Minibinder variants against a bacterial ArsR family regulator

The target is a bacterial ArsR family transcriptional regulator.

Target sequence: MARPSTTADAFHAIAEPRRRQILGLLATAELPVNDLVTALDIPQPQVSKHLRVLREVGLVAVRGAGQQRLYRLSPAKLKPVHDWVKGFERFWAESFDRLGEYLADLQAGQPGADTPPHKTEGESE

Starting binder: SRRRRRAFHRVYRRMYETTPGTERERAVLILRFLDGLEGLARGDDEAFERAARRLFDAYRRAQ

Predicted starting complex, target first:
């Protein structure tokens, strides 16, 4: 079907907040697409696209249940993401800050959207 | 806030390592943690606080 996913593939797949919402819903129950459409209040083609991405990296699986297809979370495939995040502890606080920025950059359409993090800590102009 | 990110990660790791049960419960912790990191990176305090609350709720449910 698809070649084995890497940790980077799984990490990129979950950088999108809608996909994290889908995974959170699937953590509580196996669901058909229509229930996800209802819970997320977004069009079915968008949900199906997200599910395709999640399936391709192995984070969700699907099975037949009569006339329905039920999606389920594959939670073991999230452990490599945890292990990757854990690796940043070895480089301490600076690495943690970079992880947060990295996730924000993935949301913005990495890697071309390199607006620097513009968190201004001062309020003076 | 560098201090907040570091504290959040240390709390998350302790919760992950002390969560009994299945990989499913641990996966939920990962998802809520990533939501919180995104909120911190964006400077969105409401999103961070919501994610942190959901993280703690998931942790308590898994106990």
């Amino acid at each position: 079907m698809a070649r084995p996913s890497t940790t980077a593939d799984a990490f990129h797949a979950i950088a999108e907040p809608r996909r994290r919402q889908i995974l959170g819903l699937l953590a509580t129950a196996e669901l058909p697409v229509n229930d996800l459409v209802t819970a997320l209040d977004i069009p079915q083609p968008q949900v199906s696209k997200h599910l395709r991405v999640l399936r391709e990296v192995g984070l969700v699986a699907v099975r037949g249940a009569g006339q329905q297809r039920l999606y389920r979370l594959s939670p073991a495939k999230l452990k490599p993401v945890h292990d990757w995040v854990k690796g940043f502890e070895r480089f301490w606080a600076e690495s943690f800050d970079r992880l947060g920025e990295y996730l924000a950059d993935l949301q913005a359409g990495q890697p071309g959207a390199d607006t620097p993090p513009h968190k201004t800590e001062g309020e003076s102009e | 806030s560098r201090r907040r990110r570091r504290a959040f990660h240390r709390v998350y790791r302790r919760m992950y390592e002390t969560t009994p049960g299945t990989e499913r419960e641990r996966a939920v912790l990962i998802l809520r943690f990533l939501d919180g990191l995104e909120g911190l990176a964006r400077g969105d305090d409401e999103a961070f606080e919501r994610a942190a609350r959901r993280l703690f709720d998931a942790y308590r449910r898994a106990q």

Every structure and binding outcome here is a prediction from a modeled interface, not a measurement.

What does R10Y/R24F/L40D do to the starting design? Binder Arg24 hydrogen-bonds to the backbone of target Ala27, while Arg10 and Leu40 make no lasting contact. The variant underperforms in silico. It has no reliable pose, though the hydrogen bond that a phenylalanine side chain cannot supply may matter.

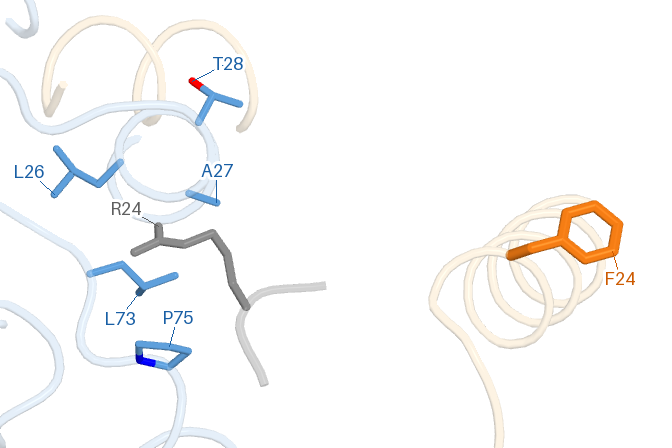
R24F near target Leu26, Ala27 and Pro75, with the old side chain gray, the new one orange and target residues blue. Throughout, dashed lines are the polar contacts of just the one model drawn; the text follows the consensus of the predictions, so the two can differ.

How does L31A/E38R fare? Binder Leu31 rests against target Arg20, Leu23 and Leu78, and binder Glu38 forms a salt bridge with that arginine. Predicted affinity is lower, and the binder's placement is uncertain. Alanine probably leaves a gap, while the new arginine could repel target Arg20.

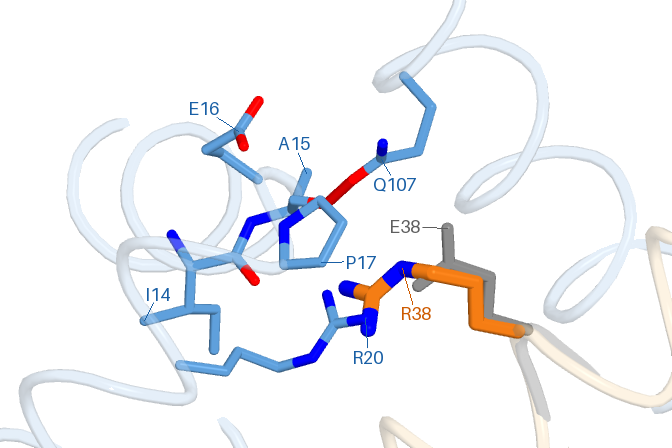
E38R near target Glu16, Pro17 and Arg20.

What about R24A/L31R? This step replaces the binder's hydrogen-bond donor to target Ala27 and its leucine beside target Leu23 and Leu78. The pair is predicted to diminish binding. No convincing complex emerges, perhaps because burying a charge among leucines is costly.

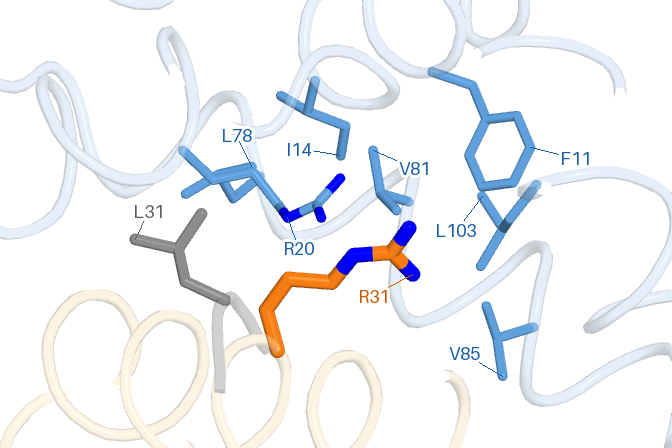
L31R near target Ile14, Arg20 and Leu78.

Where does R10V/A27T/D35L rank? Binder Arg10 has no steady partner, binder Ala27 touches target Pro75 and Leu78, and binder Asp35 pairs with target Arg20. This variant underperforms the start in silico. Its pose is unresolved, but crowding by threonine and a lost salt bridge are both plausible causes.

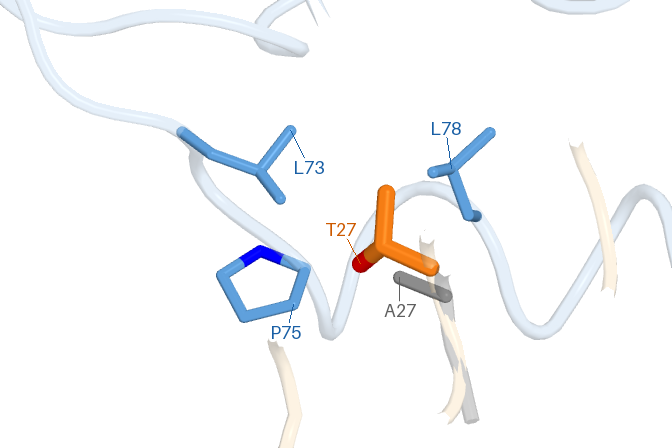
Binder mutation A27T near target Leu73, Pro75 and Leu78.

What follows from L34F/G43S? Binder Leu34 contacts target Ile14, while binder Gly43 lies in a loop with no regular contact. Predicted affinity is lower, so the start remains the current lead. Without a trustworthy pose, the ring's bulk and an altered loop are only possible explanations.

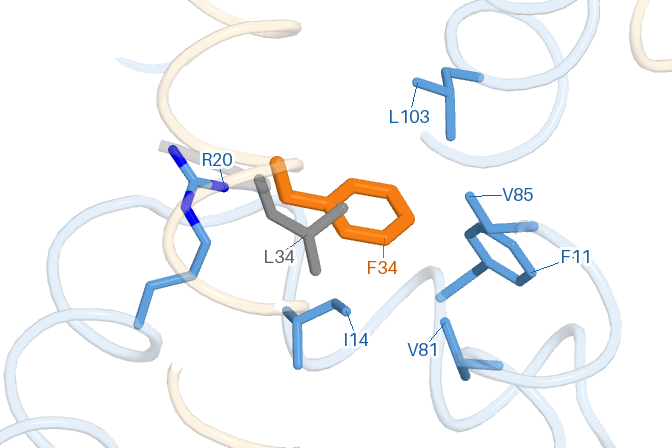
L34F near target Phe11, Ile14 and Val81.

How does R5A/R13V compare? On the binder's first helix, Arg5 forms a salt bridge with target Asp97, and Arg13 forms one with target Glu89 while touching target Lys86. Predicted affinity is far higher, and this becomes the current lead.

The binder shifts, leaving its Ala5 free and its Val13 against target Lys86. Binder His9 gains a hydrogen bond to the backbone of target Val85, and binder Ile30 reaches target Val81. Shorter side chains may let the helices seat better, outweighing the lost salt bridges, but neither mutation can be credited alone.

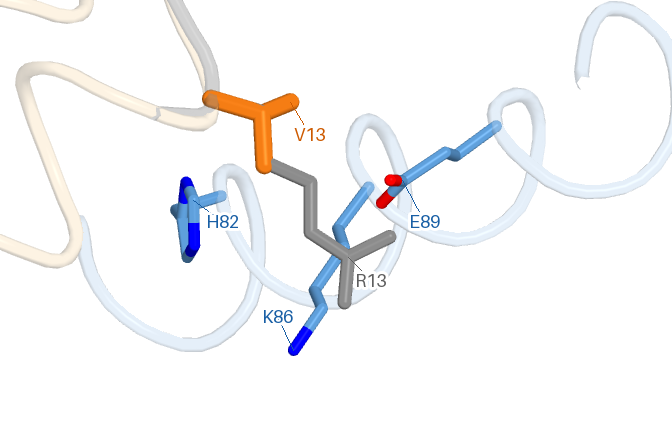
R13V near target His82, Lys86 and Glu89.

What happens with H9W/L34Y? Besides its hydrogen bond, binder His9 touches target Val85, Phe88 and Glu89, and binder Leu34 now meets target Ile14 and Arg20. Predicted affinity is about the same, and the current lead stays. In a shifted pose, the tryptophan reaches target Trp92 and Phe96, and the tyrosine adds target Phe11 and Ala15. Losing contact with target Phe88, and between binder Arg24 and target Pro75, may offset these gains.

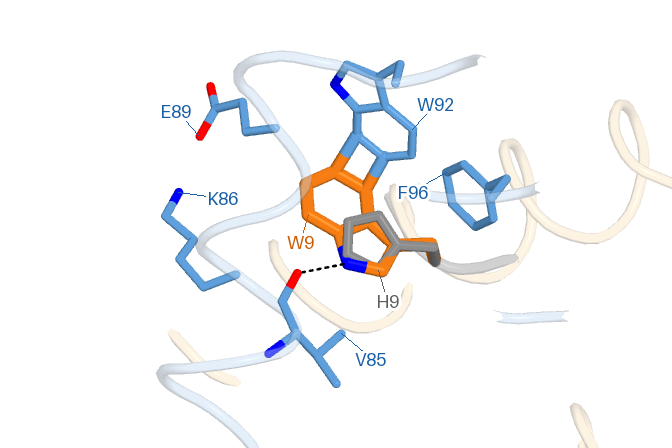
H9W near target Val85, Trp92 and Phe96.

What is the effect of R2Y/R6F/H9V? Binder Arg2 has no steady contact, binder Arg6 lies against target Trp92, and binder His9 bonds to the backbone of target Val85. The variant outperforms the current lead in silico and replaces it. The pose moves: all three new residues touch target Trp92, with the phenylalanine also meeting target Phe96 and the valine target Glu89. Nonpolar packing on this aromatic patch may repay the lost hydrogen bond, although the mutations' shares are unknown.

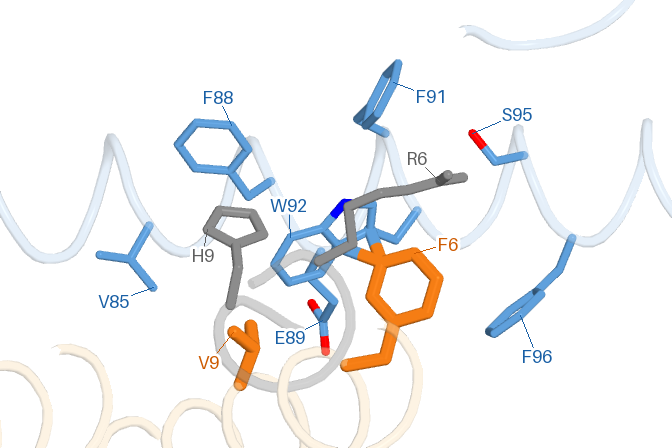
H9V and R6F near target Glu89, Trp92 and Phe96.

How does F6Y/E38S turn out? Binder Phe6 sits against target Trp92 and Phe96, and binder Glu38 pairs with target Arg20. Predicted binding hardly changes, and neither mutation is kept. The tyrosine holds only target Trp92 and the serine just grazes target Arg20, suggesting that this salt bridge and the Phe96 contact are dispensable.

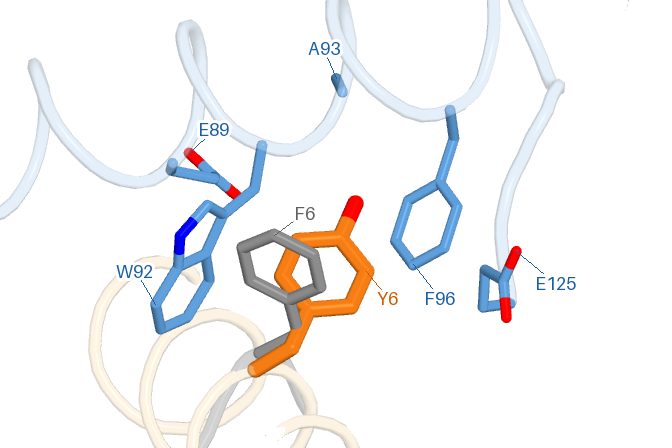
F6Y near target Trp92 and Phe96.

What comes of E17H/I30R? Binder Glu17 forms a salt bridge with target Lys86, and binder Ile30 nestles among target Leu78, Val81 and His82. The step is predicted to diminish binding sharply. No dependable pose results. Arginine probably suits this largely nonpolar site poorly, and losing the salt bridge may add to the cost.

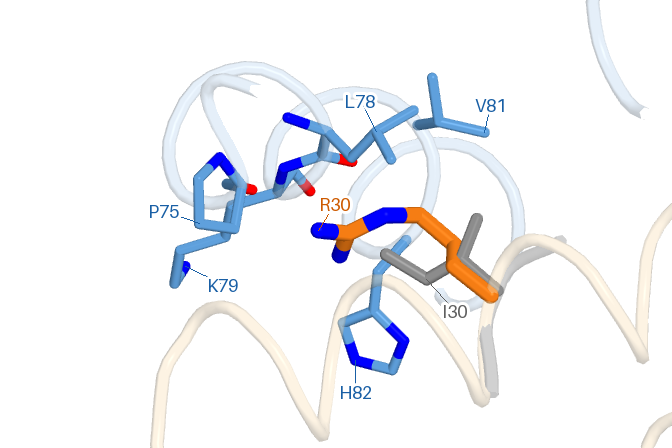
I30R near target Leu78, Val81 and His82.

And S1H/L31N? Ser1, at the binder's tip, makes no lasting contact, whereas binder Leu31 lies against target Arg20, Leu23 and Leu78. Predicted affinity is far lower. The complex is poorly defined, but polar asparagine likely cannot replace leucine's hydrophobic packing, consistent with the alanine and arginine variants.

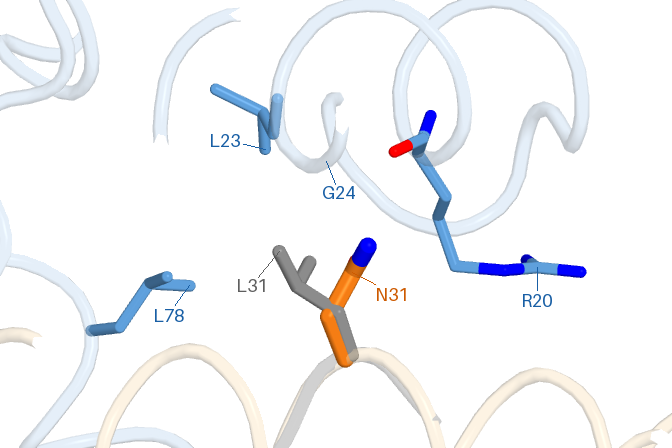
L31N near target Arg20, Leu23 and Leu78.

What does R4K/A27Y/I30F bring? Binder Arg4 has no steady partner, binder Ala27 touches target Pro75, and binder Ile30 meets target Leu78, Val81 and His82. In silico, the variant underperforms by a wide margin. It cannot be placed with confidence, possibly because two aromatic rings are too bulky where the binder's second helix approaches the target.

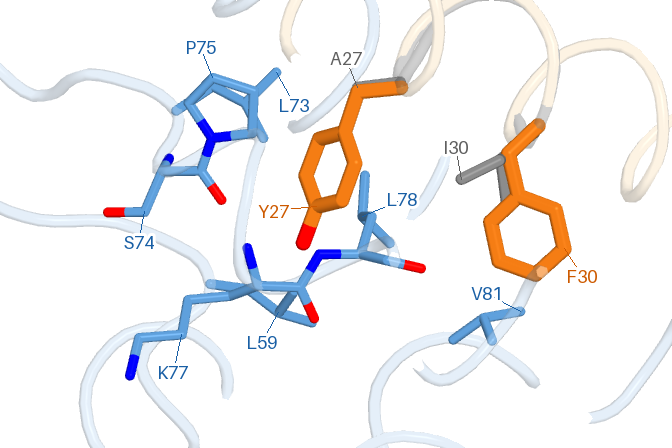
Binder mutations I30F and A27Y near target Pro75, Leu78 and Val81.

Where does R4Y/L31W land? It replaces the binder's unengaged Arg4 and its leucine against target Arg20, Leu23 and Leu78. Predicted affinity is much lower. The tyrosine stays unengaged, while the tryptophan trades target Leu78 for Gly24. As the pose shifts, binder Ile30 loses target Val81 and His82. The large ring seems to displace the helix, and new contacts with target Glu89, Leu99 and Leu103 apparently cannot compensate.

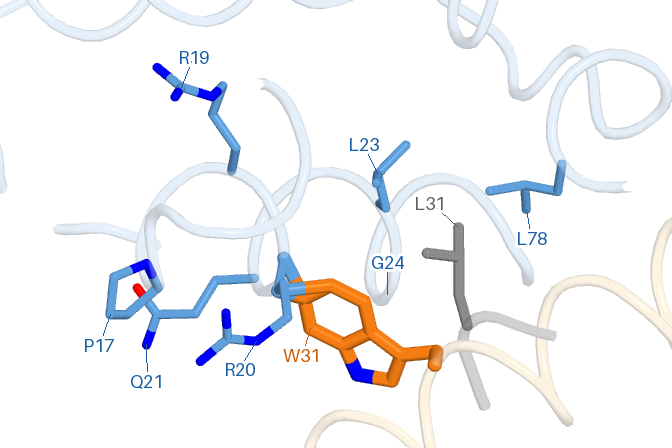
L31W near target Arg20, Leu23, Gly24 and Leu78.

How does F33I/D35E perform? Binder Phe33 leans on target Val85, and binder Asp35 forms a salt bridge with target Arg20. These mutations are predicted to diminish binding. Isoleucine makes no steady contact, and glutamate only brushes the arginine. Binder Val9 gains target Val85, but binder Glu23 loses target Pro75. Side-chain reach and shape appear to matter even when chemical class is preserved.

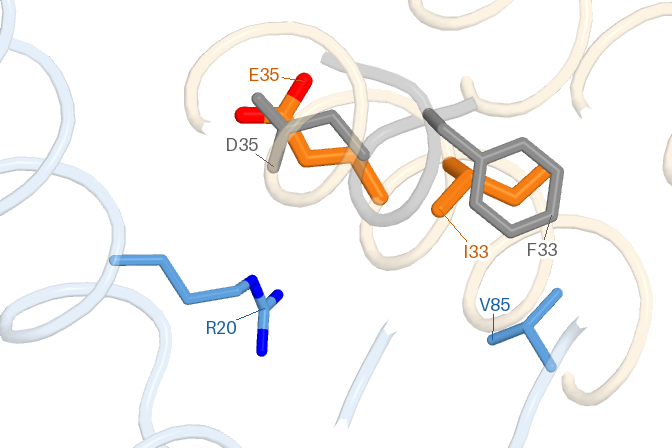
D35E and F33I near target Arg20 and Val85.

What results from Y2R/R3E/F6R? Binder Tyr2 and Phe6 touch target Trp92, the latter also target Phe96, while binder Arg3 has no regular contact. The variant roughly ties in silico, and the current lead stands. Binder Arg2 makes no steady contact, but Arg6 still rests on the target's tryptophan. The two rings therefore look optional, which points toward H9V in the earlier gain, though R3E clouds the comparison.

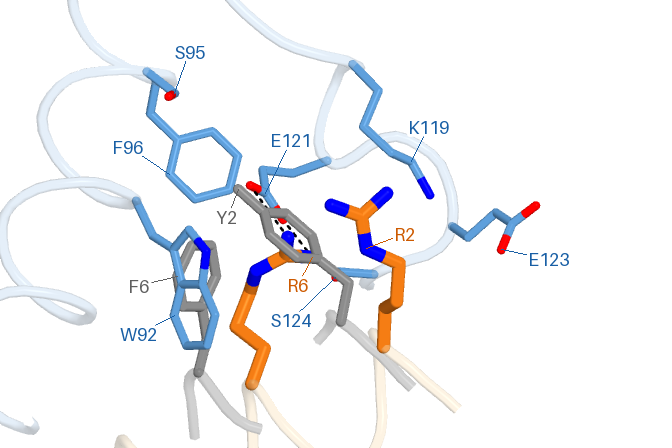
F6R and Y2R near target Trp92 and Phe96.

What does Y12L/E23W do? Binder Tyr12 hydrogen-bonds to target His82 and touches target Val85, while binder Glu23 lies against target Pro75 and Ala76. The pair underperforms heavily in silico. No reliable pose shows why, but leucine cannot make that hydrogen bond, and tryptophan may crowd the proline.

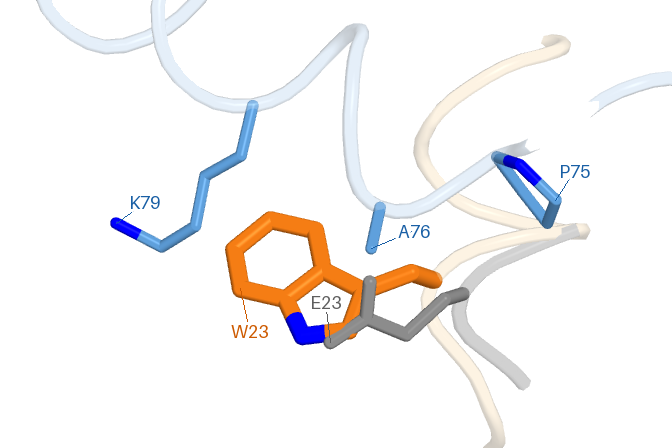
E23W near target Pro75, Ala76 and Lys79.

The best design overall carries R2Y/R5A/R6F/H9V/R13V, with a confidently modeled interface and far higher predicted affinity than the start.

Final binder: SYRRAFAFVRVYVRMYETTPGTERERAVLILRFLDGLEGLARGDDEAFERAARRLFDAYRRAQ

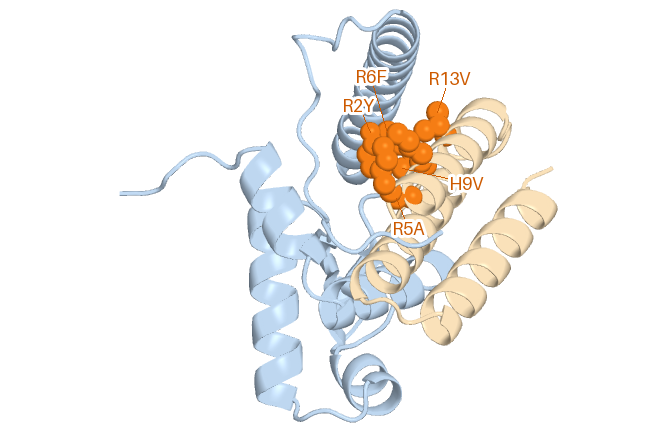
The final complex, with the target pale blue, the binder pale orange and side chains that differ from the start as orange spheres.

What does this target want from a binder? On the binder's second helix, the predictions favor medium-sized aliphatic residues, Ile30, Leu31 and Leu34, against target Ile14, Leu23, Leu78 and Val81. They also favor a small binder Ala27 beside target Pro75, binder Phe33 on target Val85, and binder Asp35 paired with target Arg20. The binder's Glu38 appears less important.

On the binder's first helix, they favor compact residues at positions 5, 9 and 13, with Tyr12 bonded to target His82 and Glu17 paired with target Lys86. Positions 2 and 6 are tolerant. They disfavor charge or large rings at binder positions 30 and 31, a small or polar residue at 31, and added bulk at 23 or 27. Because every step combines mutations, these preferences for single positions remain inferences.